# Tuning a nanobody against dihydroneopterin aldolase

The target is dihydroneopterin aldolase from Thermoproteota, possibly a single domain of it: MAGGLRVVEAGGCVDEVELEARVEAVCPVTGIVDVYRLMLRYTPPRSARGCRYLEALSVHDYLAGFRGIKILQEELAARIAEEVCRALGGGLVRVTLEGSHGPVAMRVTAARSCGEPGEAEG

The starting nanobody, numbered sequentially rather than by an antibody scheme: QVQLVESGGGLVQSGDSLRLSCTASGRGITVGEMGWYRQAPGKRRELVADITRDGDPGYADSVKGRFTISRDNTKDTVYLQMNSLKPEDTAVYYCNAEILETGFYYWGKGTQVTVSS

Modelled complex:
Amino acid sequence: MAGGLRVVEAGGCVDEVELEARVEAVCPVTGIVDVYRLMLRYTPPRSARGCRYLEALSVHDYLAGFRGIKILQEELAARIAEEVCRALGGGLVRVTLEGSHGPVAMRVTAARSCGEPGEAEG
Amino acid sequence: QVQLVESGGGLVQSGDSLRLSCTASGRGITVGEMGWYRQAPGKRRELVADITRDGDPGYADSVKGRFTISRDNTKDTVYLQMNSLKPEDTAVYYCNAEILETGFYYWGKGTQVTVSS
């Protein structure tokens, strides 16, 4: 399953798409719910028919799927970047998660060049 | 586990032809879009050609009229017939396939094509 991400193709290609959203997950150390501000930036990959885009409501549904999942902020950023890459099938993806862990404010960035040569999918 | 295995790369001379193939395998998969991309050293990966499950092909301008993409859905295999090869076609050619069950695109490990003058 794609985890809720859907992709649409459109003829007009833009250079970059940026989305802002909230994502909620559970701290695996404390069990406390963490709510992060997500910034997702990607270059739409080109196909012969146009460019591929994330369908925005599917991104909402996808992110909602992390509720109740025990995952570190660092792991979550990396997982989102990787899954967005796989759904788009190309381009560049940058995910930033911003949140606080008690007195510590943390910003975590995961960036991927989607479809890295030599990576086996399993 | 989805695997894409390319074959058919090699060293050829300008004007020669070469045929690449790529087979997608895995348990219970339905293969959607398939395509070929290439990457020369120091350059970004670029589309060469792709083809929908229904057999509708598309091509980059640089290869139109010289390359032909086709697929065999009974074997989950995509082919790239490359005619009138030029030194500029030298690159690693990567197979790409959409798996409908995951909604993800998967990549092969690539096959080297080298075209000497």

Every structure and outcome here comes from computational prediction, and none has been measured in an assay.

## 1. Glycine 58 to alanine

Upon mutation of the binder's glycine 58 to alanine, the complex is predicted to form far less readily. Gly58 sits in CDR2 and only grazes the target's Ala48, yet adding a methyl group leaves the variant without a credible docked arrangement. There may be no room for a side chain here, or the backbone may need a conformation that suits glycine. The starting design remains the current lead.

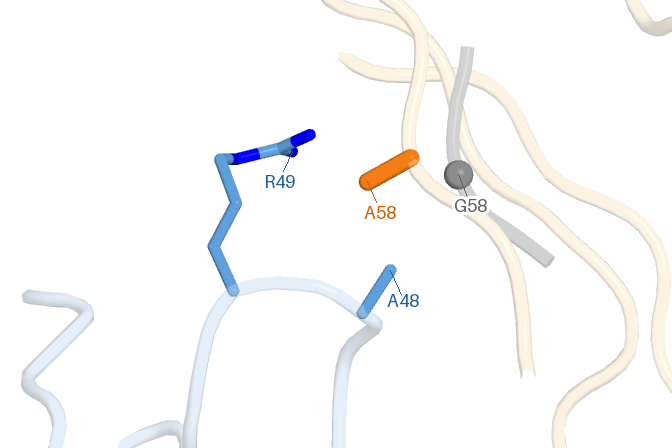
Glycine 58 to alanine beside the target's Ala48 and Arg49, with the old residue in gray, the new one in orange and target residues in blue. Dashes in these pictures mark polar contacts in a single prediction; a bond that most other predictions lack is treated as absent in the text.

## 2. Threonine 52 to leucine

Following the change of threonine 52 to leucine in CDR2, the binder is predicted to bind more strongly. Thr52 rests against the target's Arg49, and leucine keeps the same partner. An arginine has a greasy stem beneath its charged tip, which the larger, nonpolar leucine plausibly covers better. The gain comes even though framework Arg45 loses its contact with the target's Pro117. This variant becomes the current lead.

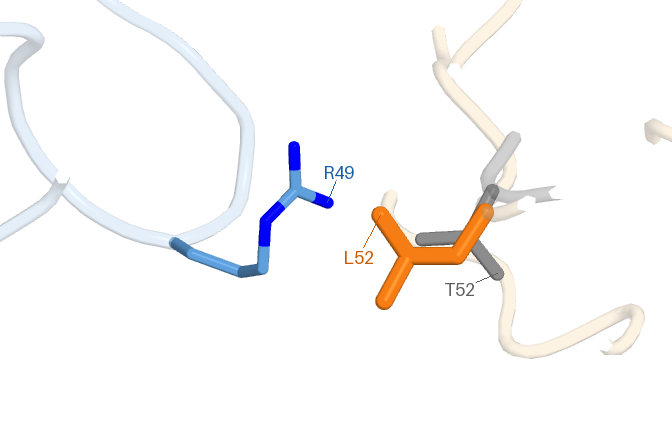
Threonine 52 to leucine, shown with the target's Arg49.

## 3. Arginine 53 to proline

Swap arginine 53 to proline, and the modelled binding is about the same as the current lead's. Although this CDR2 position is next door to Leu52, neither residue makes a lasting contact with the target. The loop seems to tolerate both the lost charge and the stiffer backbone, but with nothing gained, Arg53 stays.

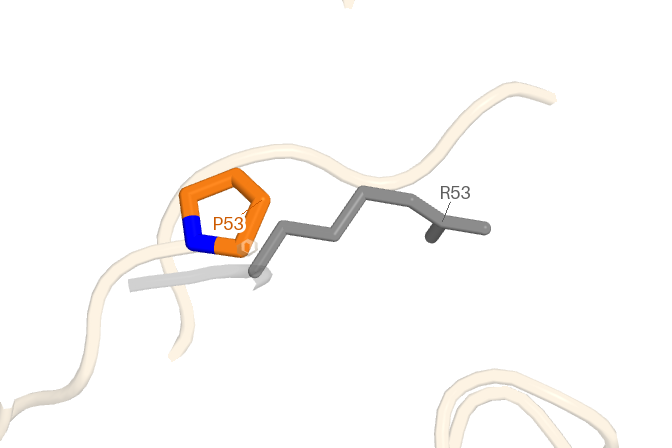
Arginine 53 to proline, with no target residue near enough to draw.

## 4. Aspartate 50 to glutamate, glutamate 101 to arginine, phenylalanine 104 to methionine

The variant combining aspartate 50 to glutamate, glutamate 101 to arginine and phenylalanine 104 to methionine falls far short of the current lead in predicted binding, and it cannot be placed reliably on the target.

In the lead, CDR2's Asp50 lies against the target's Ala48, hydrogen-bonds to its backbone and forms a salt bridge with Arg49. Glutamate keeps the charge but may reach too far for that geometry. In CDR3, Phe104 covers the target's helical residues Glu83, Arg86 and Ala87, where a flexible methionine would replace a flat ring. Glu101 has no persistent partner. Positions 50 and 104 are the natural suspects, but the effects cannot be separated, and all three mutations are dropped.

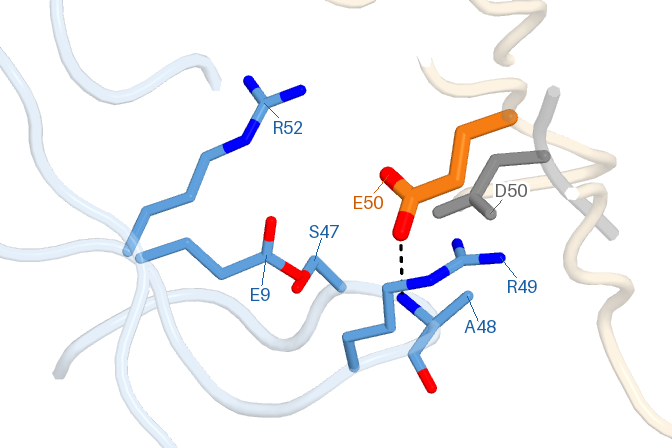
Aspartate 50 to glutamate among the target's Glu9, Ser47, Ala48, Arg49 and Arg52.

## 5. Leucine 52 to glutamate, glycine 103 to asparagine, phenylalanine 104 to valine

With leucine 52 changed to glutamate, glycine 103 to asparagine and phenylalanine 104 to valine, the modelled complex forms far less readily. No convincing binding mode emerges, so only the old contacts can guide us. Glutamate replaces the nonpolar surface against the target's Arg49, asparagine adds bulk where Gly103 skims Arg86 and Ala87, and valine is probably too short to cover the helix as Phe104 does. Any of these could contribute, and the current lead stands.

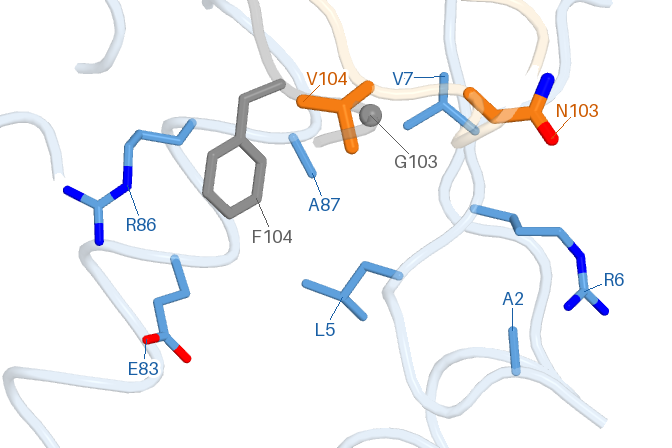
Phenylalanine 104 to valine and glycine 103 to asparagine, near target residues including Ala2, Glu83, Arg86 and Ala87.

## 6. Tyrosine 105 to histidine

After mutation of tyrosine 105 to histidine, the binder is expected to bind more weakly. Tyr105, in CDR3, hydrogen-bonds to the target's Arg52 and nestles against Arg52, Leu88 and Gly89, while its main chain pairs with that of Arg86. Histidine retains the main-chain bond and the Gly89 contact but loses Arg52 and Leu88. A smaller, more polar ring may be a poor match for a site that rewards nonpolar surface. The current lead keeps its tyrosine.

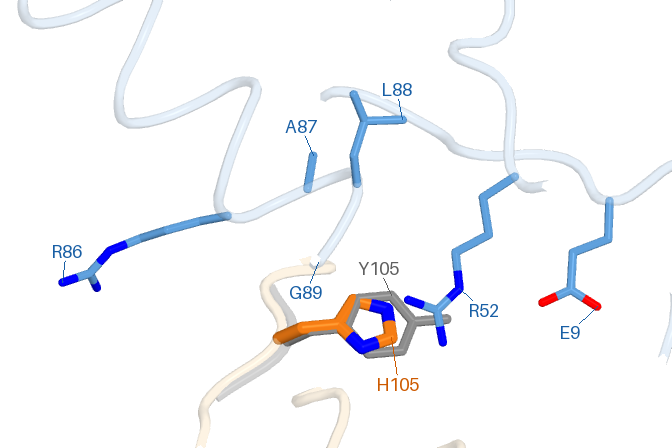
Tyrosine 105 to histidine, with the target's Arg52, Arg86, Leu88 and Gly89.

## 7. Tyrosine 105 to leucine

Change tyrosine 105 to leucine instead, and the binder ends up roughly level with the current lead in predicted strength. Of the tyrosine's interactions, only the main-chain hydrogen bond to the target's Arg86 survives. The binder also shifts on the target, and framework Trp107 comes away from the target's Gly115.

Leucine thus gives up more contacts than histidine yet fares better, which the contacts alone do not explain. Its hydrophobicity or the altered placement may compensate. The mutation is not carried forward.

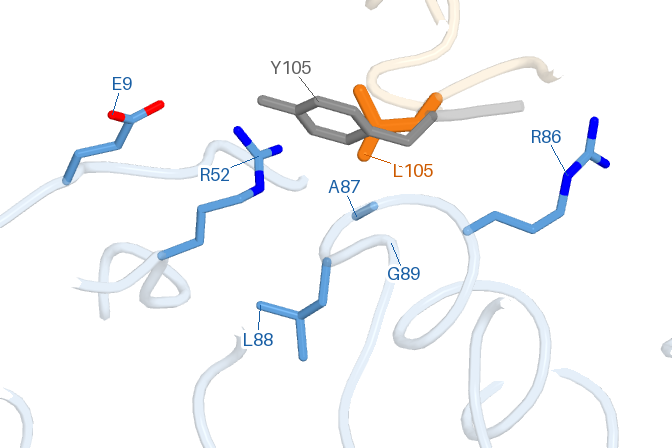
Tyrosine 105 to leucine, with the target's Arg52, Arg86, Leu88 and Gly89.

## 8. Threonine 102 to isoleucine, glycine 103 to glutamate, tyrosine 105 to threonine

A CDR3 variant carrying threonine 102 to isoleucine, glycine 103 to glutamate and tyrosine 105 to threonine greatly underperforms the current lead in predicted binding, with no dependable docking. Thr102 has no stable target contact to lose. Glutamate at 103, however, puts a charged side chain where glycine passes close to the target's Arg86 and Ala87, and threonine at 105 is small and polar where a ring spans Arg52, Leu88 and Gly89. Crowding and lost packing are both plausible, but neither is isolated. None of these mutations is kept.

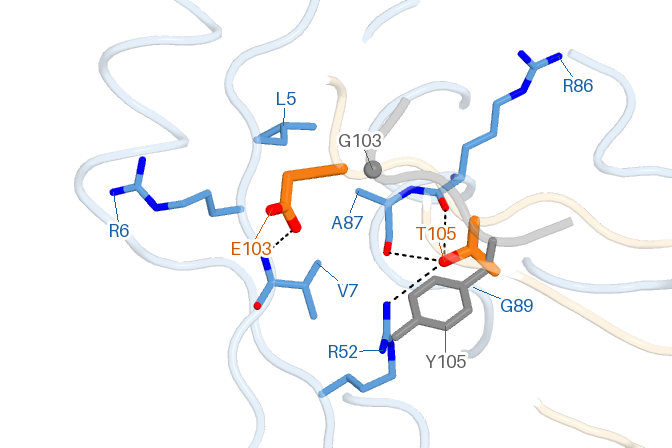
Tyrosine 105 to threonine and glycine 103 to glutamate, near target residues including Arg52, Arg86, Ala87 and Gly89.

## 9. Leucine 52 to glutamate

Upon mutation of leucine 52 to glutamate alone, the complex is predicted to form less readily. The glutamate still leans on the target's Arg49 and even adds a salt bridge to it, but it also comes close to the target's Glu9. Repulsion between these acids, together with the cost of stripping water from a carboxylate, probably outweighs the new ion pair. The loss is milder than in variant 5, suggesting that the CDR3 mutations there added to the damage. Leu52 stays.

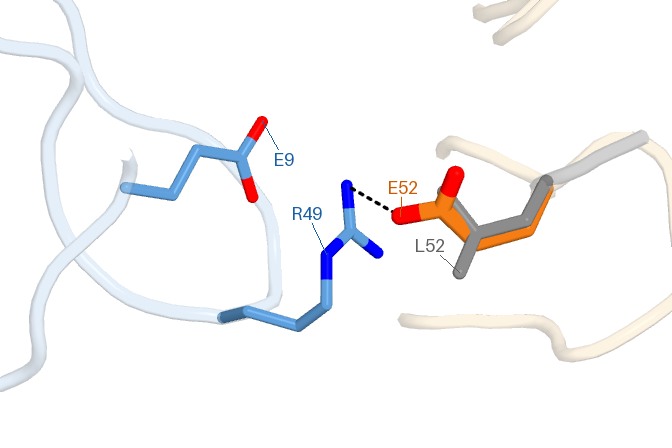
Leucine 52 to glutamate, shown with the target's Glu9 and Arg49.

## 10. Aspartate 50 to tyrosine

Following the change of aspartate 50 to tyrosine, the computed binding is far weaker, and the binder finds no well-defined seat on the target. Tyrosine cannot form Asp50's salt bridge with the target's Arg49, and its ring is probably too bulky for the spot where the carboxylate meets the Ala48 backbone. Read alongside variant 4, this suggests that the position needs a side chain that is both short and acidic. The current lead is unchanged.

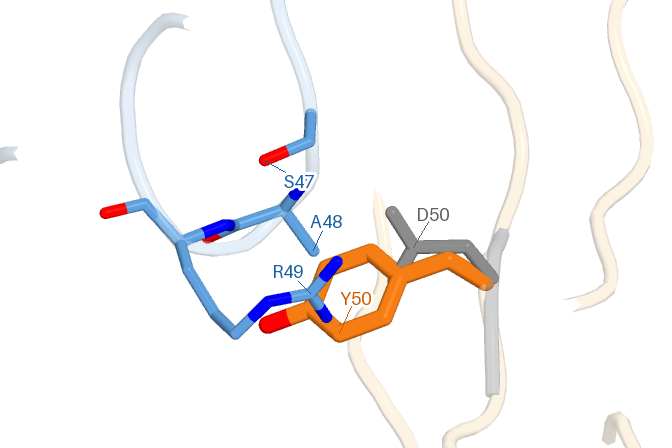
Aspartate 50 to tyrosine, with the variant laid onto the earlier design's pose beside the target's Ser47, Ala48 and Arg49.

## 11. Tyrosine 105 to tryptophan

Swap tyrosine 105 to tryptophan, and the nanobody ends up a stronger predicted binder. The indole lies against the target's Arg52 and Gly89 and preserves the main-chain bond to Arg86, while giving up the hydrogen bond to Arg52 and the Leu88 contact. Elsewhere, the binder's Trp107 gains a hydrogen bond to the Gly89 backbone, and its Glu33 loses the salt bridge to Arg52.

A broad aromatic face is a good partner for arginine, which may account for the gain along with the new Trp107 bond. The tyrosine's hydrogen bond appears dispensable. This variant becomes the current lead.

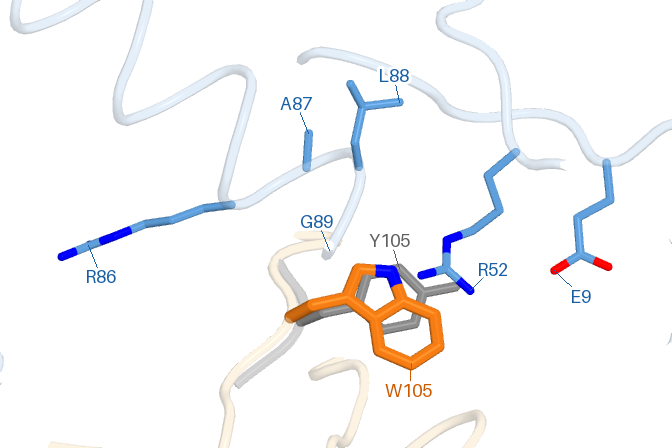
Tyrosine 105 to tryptophan, with the target's Arg52, Arg86, Leu88 and Gly89.

## 12. Asparagine 96 to aspartate

The asparagine 96 to aspartate variant trails the current lead by a wide margin in predicted binding and has no trustworthy bound arrangement. Asn96, at the base of CDR3, only brushes the target's Arg52 and Gly89. An acid near an arginine looks attractive, and such light contacts do not explain the result. Since the two side chains are almost the same shape, charge is the likely cause, perhaps because the carboxylate would be partly buried without a well-placed partner. The mutation is discarded.

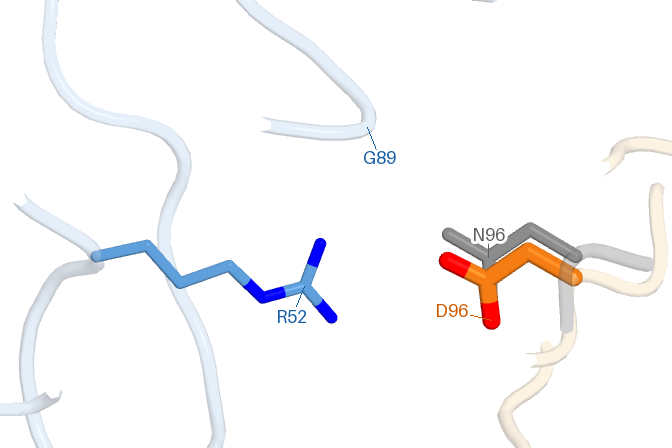
Asparagine 96 to aspartate near the target's Arg52 and Gly89.

## 13. Valine 31 to isoleucine

With valine 31 mutated to isoleucine, the complex is expected to form about as readily as before. Neither side chain at this CDR1 position consistently reaches the target, so the extra carbon has no evident surface to cover. The current lead retains Val31.

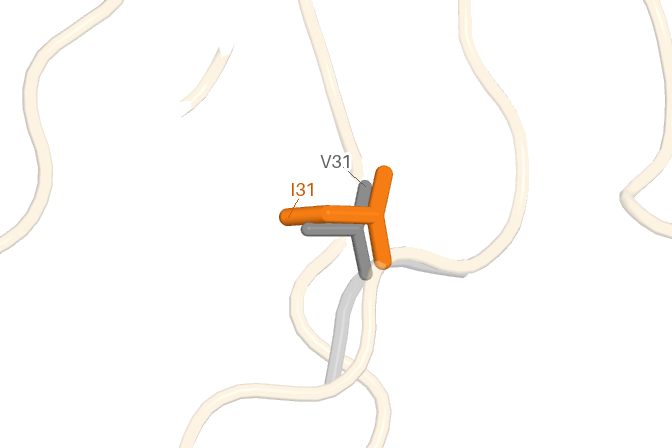
Valine 31 to isoleucine, with no target residue close enough to be shown.

## 14. Asparagine 96 to serine, glutamate 98 to lysine, tryptophan 105 to tyrosine

Following the mutations asparagine 96 to serine, glutamate 98 to lysine and tryptophan 105 back to tyrosine, the binder is predicted to bind more strongly. Ser96 gives up the asparagine's glancing contacts, and position 98 has no regular target partner before or after. The restored Tyr105 hydrogen-bonds to the target's Arg52, sits against Arg52, Ala87, Leu88 and Gly89, and keeps the main-chain bond to Arg86.

The target's Arg52 also regains its salt bridge with the binder's Glu33 and picks up a hydrogen bond from framework Tyr37. In exchange, Tyr37 releases the backbone of the target's Arg46, and Trp107 releases that of Gly89.

Tyrosine alone fared worse than tryptophan, so the gain presumably depends on Ser96, Lys98 or both. Serine may make room around the target's Arg52, and lysine may alter the loop's electrostatics, but neither is tested separately. All three mutations pass into the current lead.

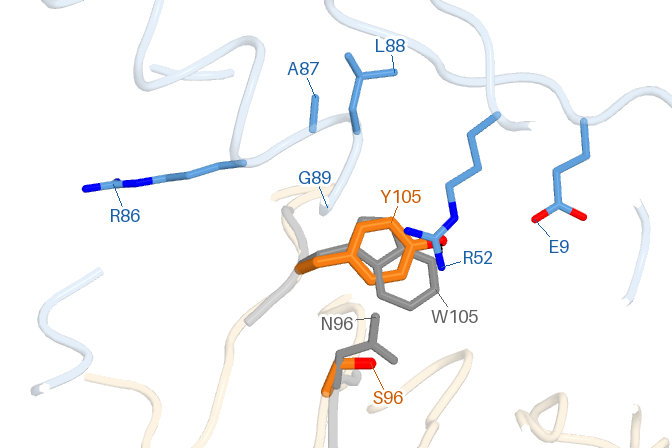
Tryptophan 105 to tyrosine and asparagine 96 to serine, with the target's Arg52, Arg86, Ala87, Leu88 and Gly89.

## 15. Aspartate 50 to tyrosine

Change aspartate 50 to tyrosine in this new background, and the nanobody ends up a much weaker predicted binder, again without a reliable placement. Asp50 still grips the target's Ala48 backbone and Arg49 in the current lead, and the CDR3 changes apparently cannot make up for replacing it with a large neutral ring. The aspartate stays.

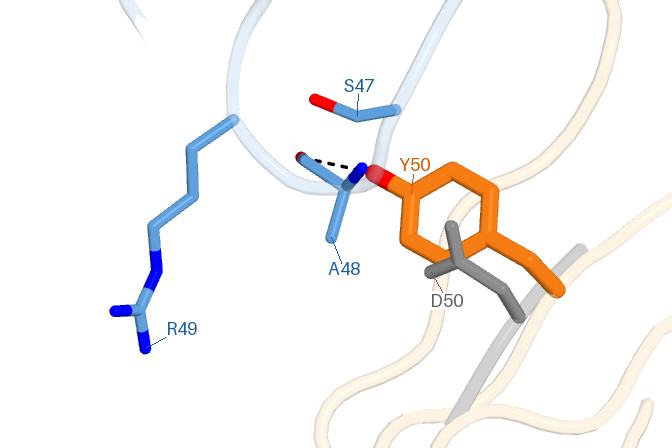
Aspartate 50 to tyrosine beside the target's Ser47, Ala48 and Arg49.

## 16. Glutamate 33 to glutamine, threonine 102 to leucine, tyrosine 106 to tryptophan

The variant with glutamate 33 to glutamine, threonine 102 to leucine and tyrosine 106 to tryptophan falls far below the current lead in computed binding. In CDR1, Glu33 forms salt bridges with the target's Arg49 and Arg52, despite lying near Glu9. Glutamine relieves that repulsion and hydrogen-bonds to Glu9 and Arg52, but forfeits the ion pairs.

In CDR3, Leu102 loses the threonine's faint touch on the target's Ala2, and Trp106 lies against Arg86 whereas the tyrosine met Gly122. The missing salt bridges are the most obvious explanation, though the other mutations may share responsibility. None is adopted.

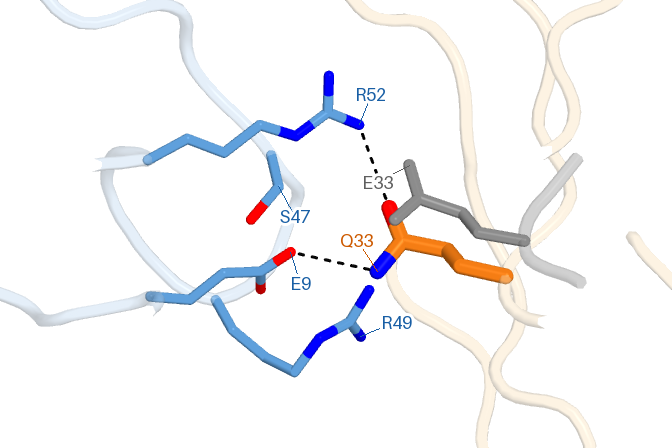
Glutamate 33 to glutamine among the target's Glu9, Ser47, Arg49 and Arg52.

## The final design and what the target favors

The best design overall is variant 14: QVQLVESGGGLVQSGDSLRLSCTASGRGITVGEMGWYRQAPGKRRELVADILRDGDPGYADSVKGRFTISRDNTKDTVYLQMNSLKPEDTAVYYCSAKILETGFYYWGKGTQVTVSS

It differs from the start by threonine 52 to leucine, asparagine 96 to serine and glutamate 98 to lysine. Its predicted binding is far better than the starting design's, although the modelled interface is only moderately certain.

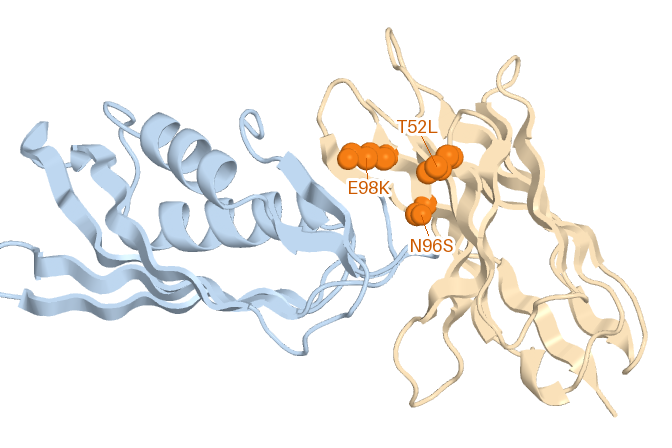
The whole final complex, with the target in pale blue, the binder in pale orange and the side chains that differ from the start as orange spheres.

The predictions favor a binder organized around the target's Arg49 and Arg52. A short acid at binder position 50 engages Arg49 and the Ala48 backbone, Glu33 bridges the two arginines, and a nonpolar leucine at 52 rests against Arg49. Along the target's helix and the adjoining loop, they favor a large aromatic at binder position 105, either tryptophan or tyrosine, with its main chain bonded to Arg86. Phe104 covers the helix and looks worth keeping, though it is never changed alone.

The binder's framework completes the modelled interface, with Tyr37 bonding to the target's Arg52, Leu47 against Ser47 and Ala48, and Arg45, Tyr94 and Trp107 meeting Gly115 and Pro117. Ser96 and Lys98 are favored together, while the mutations tried at 31 and 53 make little difference.

The predictions argue against even a methyl group at binder position 58, a bulky neutral residue at 50 and histidine at 105. Adding a side chain at 103 or neutralizing Glu33 also looks risky, on the weaker evidence of combined mutations. Nor do the target's arginines make every acid welcome: glutamate at binder position 52, close to the target's Glu9, and aspartate at 96 both weaken predicted binding.